# Side-chain changes in a minibinder against a spore coat protein

The target was a protein from Pseudomonadota annotated as a spore coat protein, and the sequence used may represent only one of its domains.

Target sequence: MTVVAVLQARVTSSRLPGKVLKPLLGRPMLLRQLERIGRAEKIDRIVVATSHEVSDDLLEEVIGAAGYTVYRGNLDNVLDRFYGSVKSLDDDSIAHVVRLTGDCPLVDPQIIDRVIESHLQQGNDYTSNVLEPTWPDGLDVEVMTLKTLYRAHAEASLPSELEHVTSYIYTHPDSFRIGLVKQADDLSAMRWTVDEPEDLNFVESVYERLYSDNPNFGMQHILDLLEGEPHLSVVNDNFERNEGLKKSLKADKAKSNVNQSS

Starting binder, 77 residues: QDEEHEEFLEEFERKIKRKLEEAGEEISPDELVFLLMEVIDEVLDNYDDDDDDDDFEELFEELMKAAIKLFKEYFNR

Folding the sequences together gives this model.
Amino acid sequence: MTVVAVLQARVTSSRLPGKVLKPLLGRPMLLRQLERIGRAEKIDRIVVATSHEVSDDLLEEVIGAAGYTVYRGNLDNVLDRFYGSVKSLDDDSIAHVVRLTGDCPLVDPQIIDRVIESHLQQGNDYTSNVLEPTWPDGLDVEVMTLKTLYRAHAEASLPSELEHVTSYIYTHPDSFRIGLVKQADDLSAMRWTVDEPEDLNFVESVYERLYSDNPNFGMQHILDLLEGEPHLSVVNDNFERNEGLKKSLKADKAKSNVNQSS
Amino acid sequence: QDEEHEEFLEEFERKIKRKLEEAGEEISPDELVFLLMEVIDEVLDNYDDDDDDDDFEELFEELMKAAIKLFKEYFNR
């Protein structure tokens, strides 16, 4: 019945230290992302899942002062942190979990709702727009049943499965009903995540142009902006989407002589 | 030999003290967070890139520890 969004975030970042706390129109970037997530009609509760590391103490202070729920868990075992964040809510009505990452300050609440709705209507164990992507990188949404999350937590063992939360689920399609959400136009080459200083500059430019007139701006408003000001885009960088997934597939292939199927 | 972290922490404290004096008036929690992160960025600009990732992460952790301590002291928390 209840849908919980889990936003994973930490202040450590190899290329942009403290990125989730950097200003985006006078508020920490993560708080701007939480504003957008909060506009999704199909999300009932939000929890920010961060680490036990001292560096995340300031993040907990900032998020908590803004009125959001914070869970502290293992830095590297992100699957365990997701599991723990949902379990800590102690709410028997929770049936579905949405996975979101703290590097997506342009996340679109209508796309979140679209993926959740598809998940519920099709009766899937896992539904996402990431396995065959058609949206810009930074609009990723993954939805799973609570039962599926708990099963993945109990059964996953590969480092890639622990780090990437959902890879156990979608690499075992004989065990899980997997749903996809796609749009007609393939915009997956666009990069709207924040990992480099240039990415933050792009997002700042978008917010500066759109937020004051329409705080509820969505993907189409951004696309219209980029059509009129194409120099703002960072789409042409050769950063690969899903580098973690590619490493997971290589790790799984290296273990191909094991006859395990979970 | 690796007293460099101590030097970075001293630079952090010196710079943040100066910026708080320049601000002069009472600042909001968000404004203090931005000041702290700005100074951390400025201090890390001098970090030698040829070190391993573990040393950089340790320094960043130390700077963040100093930042949260100052944040709490500023608001008497």

The target site combined loop residues, including Val11, Thr12, Pro17, Gly18, Lys22, Pro23 and Gly26 to Pro28, with helical residues, including Leu21 and much of the stretch from Val54 to Ala65. The binder faced it mainly with its second and third helices. All structures and effects on binding described here were computed from predictions of the interface, and none was measured.

## 1. M37H

Checked in silico, M37H looked like a large downgrade from the starting design. Met37, in binder helix 2, had packed against target Gly18 and Leu21, whereas the histidine mutant could not be placed on the target with confidence. A rigid, polar ring was probably a poor substitute for a flexible, nonpolar chain on this surface.

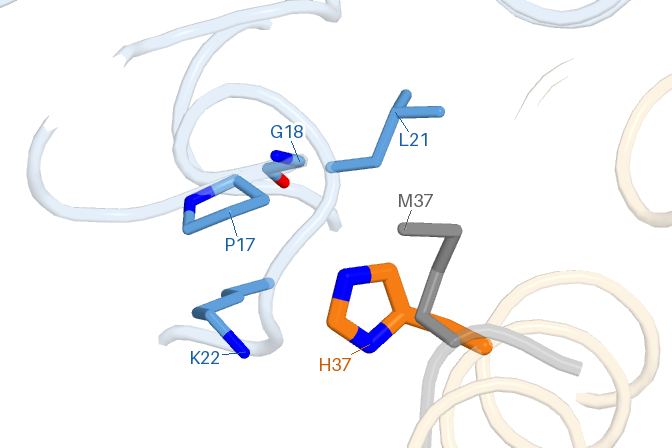
The M37H change near target Pro17, Gly18, Leu21 and Lys22, with the old side chain in gray, the new one in orange and target residues in blue. Dashes in these pictures mark polar contacts in a single prediction; the text counts only contacts that most of the models share.

## 2. F71I

Versus the starting design, F71I was predicted to bind worse. Both Phe71 and Ile71, in binder helix 3, rested against target Leu58, so the contacts alone did not explain the loss. The smaller, branched isoleucine may have covered less of the leucine than the aromatic ring did.

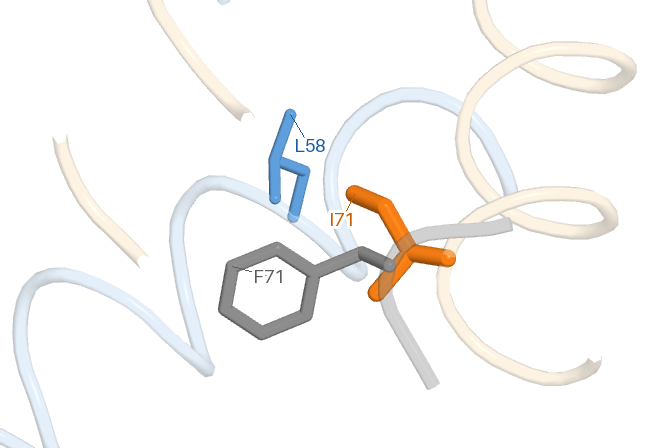
The F71I change beside target Leu58.

## 3. M64P

The M64P mutant looked like a much worse binder than the starting design in the prediction. Met64, in binder helix 3, had lain against target Ser55 and Leu58, and with proline no reliable binding arrangement emerged. Proline lacks the backbone amide hydrogen that a helix needs, so it probably distorted the helix as well as removing the methionine's packing.

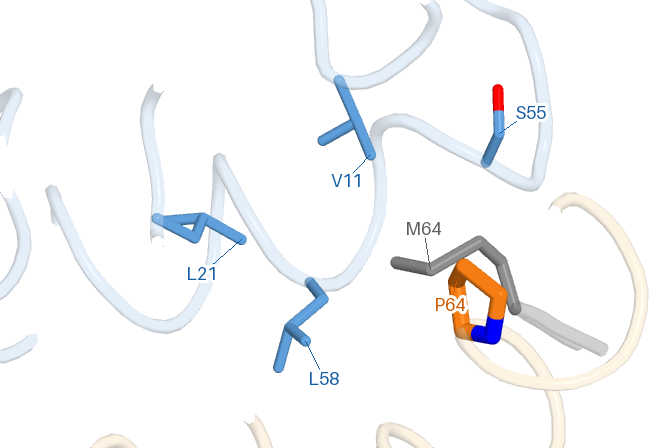
The M64P change with target Val11, Leu21, Ser55 and Leu58.

## 4. F34L

In silico, F34L came out as an upgrade on the starting design. Leu34, in binder helix 2, met the same target loop residues as Phe34: Pro23, Gly26, Arg27 and Pro28. Elsewhere, binder Pro29 gained contact with target Ala65, and binder Val33 with target Leu58. The smaller hydrophobic side chain may have let the helix settle closer to the target. This mutant became the best design so far, and F34L was carried forward.

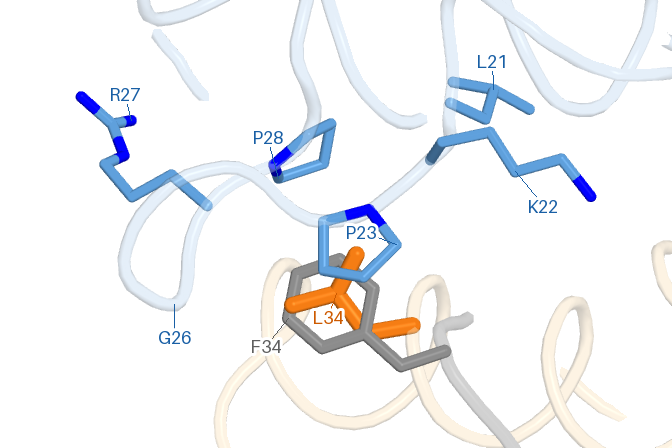
The F34L change among target Leu21, Lys22, Pro23, Gly26, Arg27 and Pro28.

## 5. K65F

Against the best design so far, K65F was expected to bind less well. Lys65, in binder helix 3, had packed on target Val54, and phenylalanine did the same without finding another partner. The cause was not evident from the contacts, although lysine may suit the position because its carbon chain can touch the valine while its charged tip stays in water.

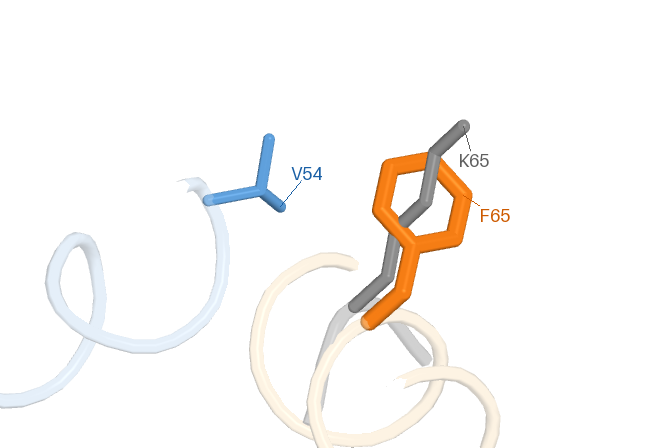
The K65F change beside target Val54.

## 6. E61Q

The E61Q mutant was modelled as neither a better nor a worse binder than the best design so far. Glu61, in binder helix 3, had formed a hydrogen bond to target Ser55. Glutamine kept such a bond, added one to the serine's backbone and packed against the residue. The negative charge thus appeared dispensable, but the added contacts brought no clear benefit, and the change was not kept.

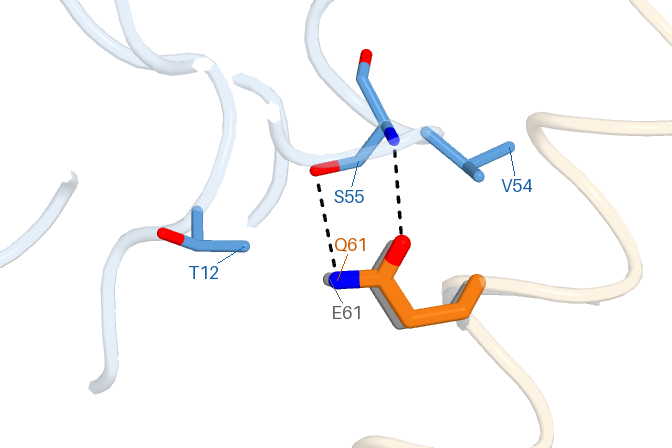
The E61Q change near target Thr12, Val54 and Ser55.

## 7. M37F

Checked computationally, M37F appeared to be a large downgrade from the best design so far. Binder Met37 had touched target Leu21, and phenylalanine also reached target Gly18 and Leu58. Contacts along binder helix 3 shifted as well: Ile68 gained target Val54 and Phe71 gained target Val62, while Met64 lost target Ser55 and Ile68 lost target Glu61. The bulky ring may have forced a less favorable fit. Together with the histidine result, this suggested that the position needed methionine's slender, flexible shape as well as its hydrophobicity.

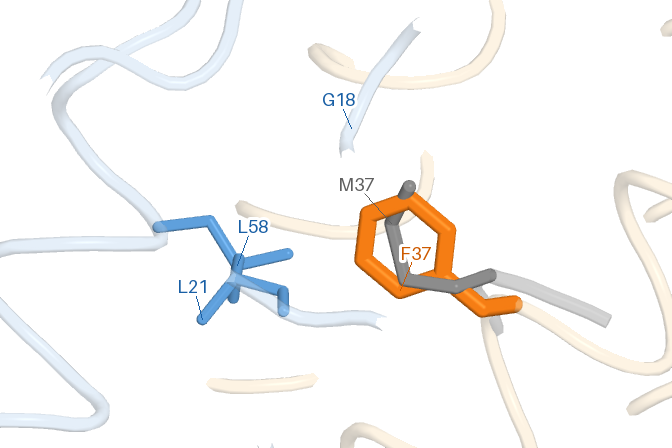
The M37F change with target Gly18, Leu21 and Leu58.

## 8. D30G

Relative to the best design so far, D30G was predicted to bind far worse. Asp30, in binder helix 2, had formed a salt bridge with target Arg27 and packed on target Pro28, whereas glycine made no persistent contact. Binder Ile68 moved from target Glu61 toward Val54 and Ser55, and binder Met64 lost target Ser55. Loss of the charge pair was a likely cause, though glycine's tendency to destabilize helices could also have contributed.

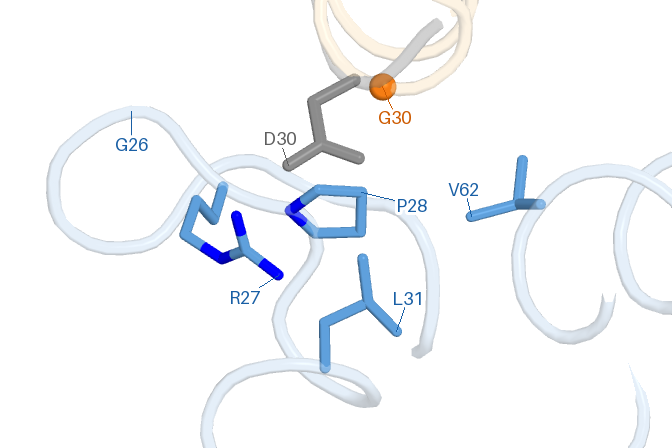
The D30G change near target Gly26, Arg27, Pro28, Leu31 and Val62.

## 9. A67Q

The A67Q mutant looked, by computation, like a much poorer binder than the best design so far. Ala67, in binder helix 3, had only grazed target Leu58, and glutamine packed against it. The closer contact probably came at the cost of crowding, or of burying a polar amide against a side chain that offers no hydrogen bonds.

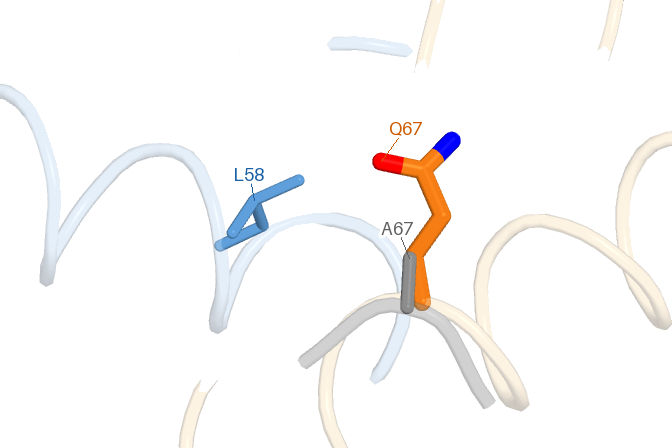
The A67Q change beside target Leu58.

## 10. K72T

Assessed in silico, K72T made essentially no difference relative to the best design so far. Lys72, in binder helix 3, had leaned on target Glu61 without forming a salt bridge, and the shorter threonine had no lasting contact with the target. That interaction apparently contributed little, and the lysine was retained.

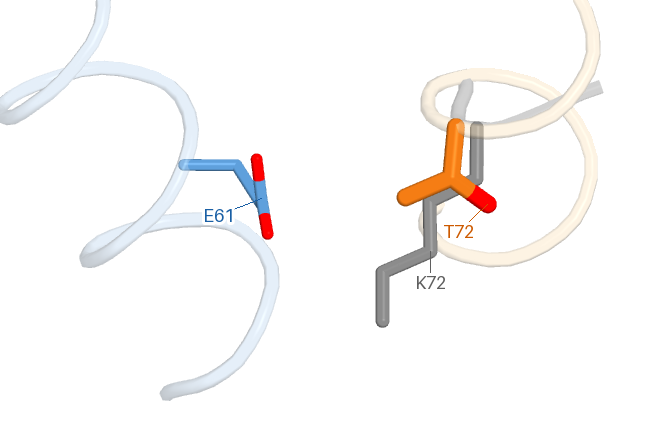
The K72T change near target Glu61.

## 11. V33M

Versus the best design so far, V33M had much weaker predicted binding. Val33, in binder helix 2, had nestled among target Leu21, Leu58 and Val62. Methionine kept these partners and added target Pro28, so no lost contact accounted for the result. The longer chain may have overfilled a hydrophobic space that valine already fitted.

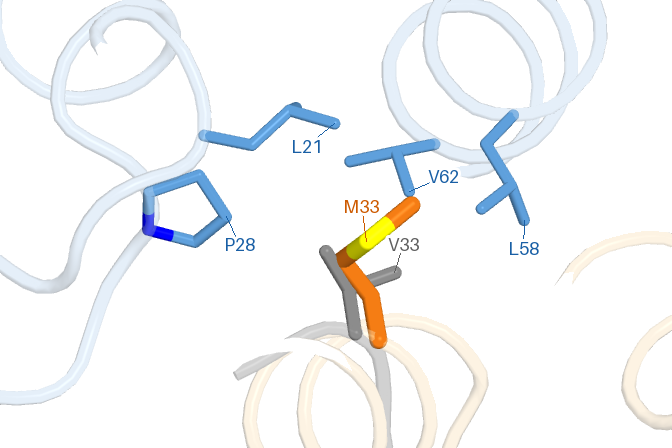
The V33M change among target Leu21, Pro28, Leu58 and Val62.

## 12. V33W

The V33W mutant was modelled as a far worse binder than the best design so far. Where binder Val33 had fitted against target Leu21, Leu58 and Val62, tryptophan left the position of the whole binder uncertain. As with methionine, the result was consistent with too little room for a larger side chain.

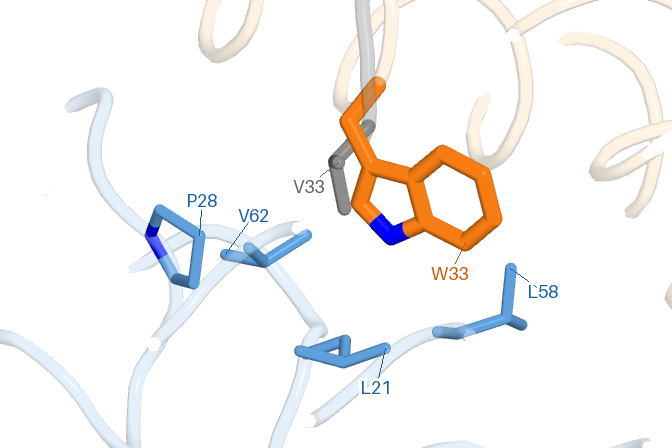
The V33W change with target Leu21, Pro28, Leu58 and Val62.

## 13. F60M

In the computed comparison, F60M was a downgrade from the best design so far. Phe60, in binder helix 3, had covered target Val11, Thr12 and Pro17, while methionine merely brushed target Val11. A broad aromatic face, which packs well against proline, probably spanned these loop residues better than a narrow chain could.

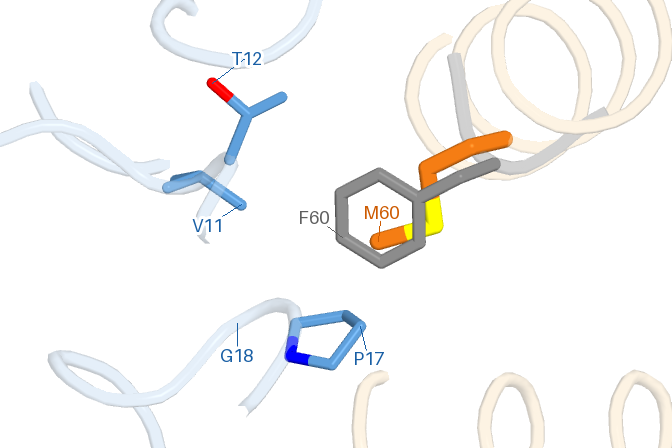
The F60M change near target Val11, Thr12, Pro17 and Gly18.

## 14. M37H

Against the best design so far, M37H, now combined with F34L, was predicted to bind far worse. Binder Met37 had packed on target Leu21, and histidine again yielded no dependable model of the complex. The apparent mismatch of a polar ring at this position therefore held with either phenylalanine or leucine at binder position 34.

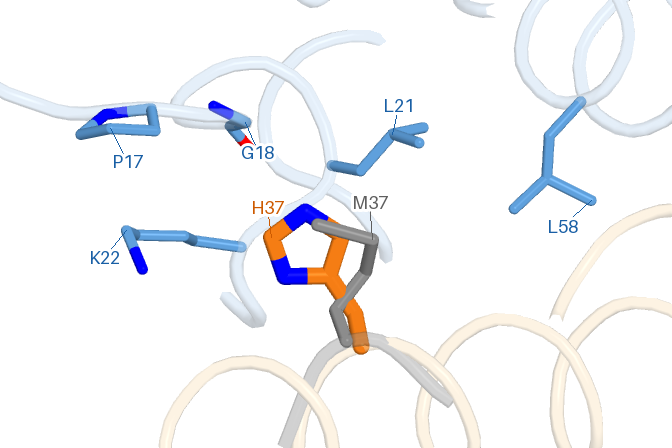
The M37H change with target Pro17, Gly18, Leu21, Lys22 and Leu58.

## 15. F71W

The F71W mutant looked like a better binder than the best design so far in the prediction. Binder Phe71 had packed on target Leu58 and Glu61, and tryptophan extended this to target Val62. In binder helix 2, Asp30 added packing against target Arg27, and Val33 against target Pro28. Given the poorer result with isoleucine, a large, flat ring seemed to suit this face of the target helix. The change was kept.

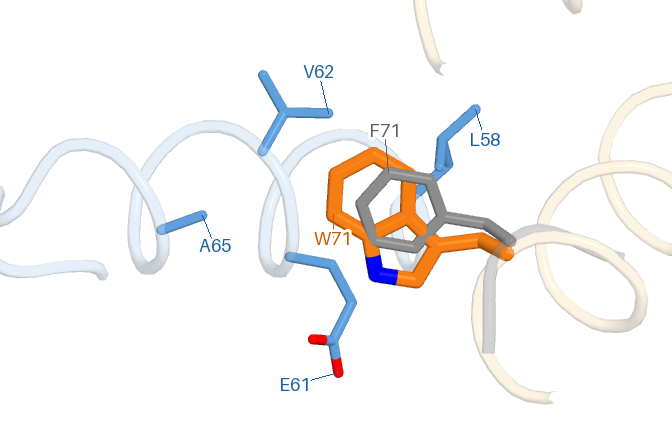
The F71W change beside target Leu58, Glu61, Val62 and Ala65.

## The final design and what the target favored

The best design overall was F34L+F71W. It was predicted to bind far better than the starting design, and its interface was modelled with confidence.

Final sequence: QDEEHEEFLEEFERKIKRKLEEAGEEISPDELVLLLMEVIDEVLDNYDDDDDDDDFEELFEELMKAAIKLWKEYFNR

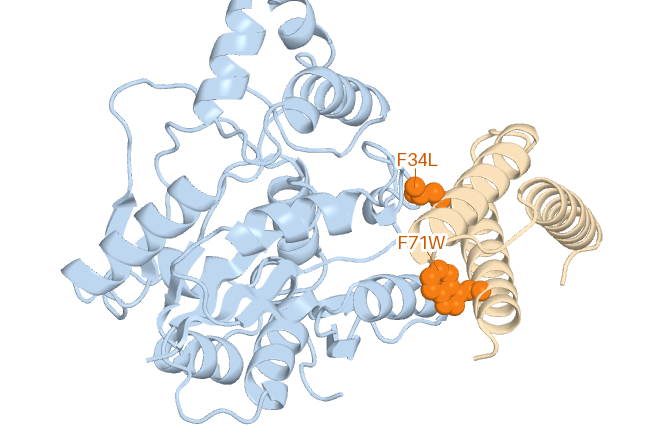
The whole final complex, with the target in pale blue, the binder in pale orange and the side chains that differ from the start as orange spheres.

The predictions favored closely fitted hydrophobic side chains over the target patch formed by Leu21, Leu58 and Val62. In binder helix 2, this meant compact Val33 and flexible Met37, with Leu34 against the neighboring target loop and Asp30 paired with target Arg27. In binder helix 3, they favored aromatic Phe60 over target Val11, Thr12 and Pro17, Met64 and small Ala67 beside target Leu58, and broad Trp71 across target Leu58, Glu61 and Val62.

Binder position 61 accepted glutamine and position 72 accepted threonine. Binder Phe56 and Ile68 also packed on the target, and binder Asp41 and Arg77 formed salt bridges with target Lys22 and Glu61, respectively, but none of these was varied.

In the binder, the predictions argued against larger residues at position 33, rings at 37, glutamine at 67, phenylalanine at 65, smaller nonaromatic residues at 60 and 71, and helix-breaking glycine at 30 or proline at 64. Added contacts alone were an unreliable guide, since several mutants touched more of the target yet were predicted to bind much worse.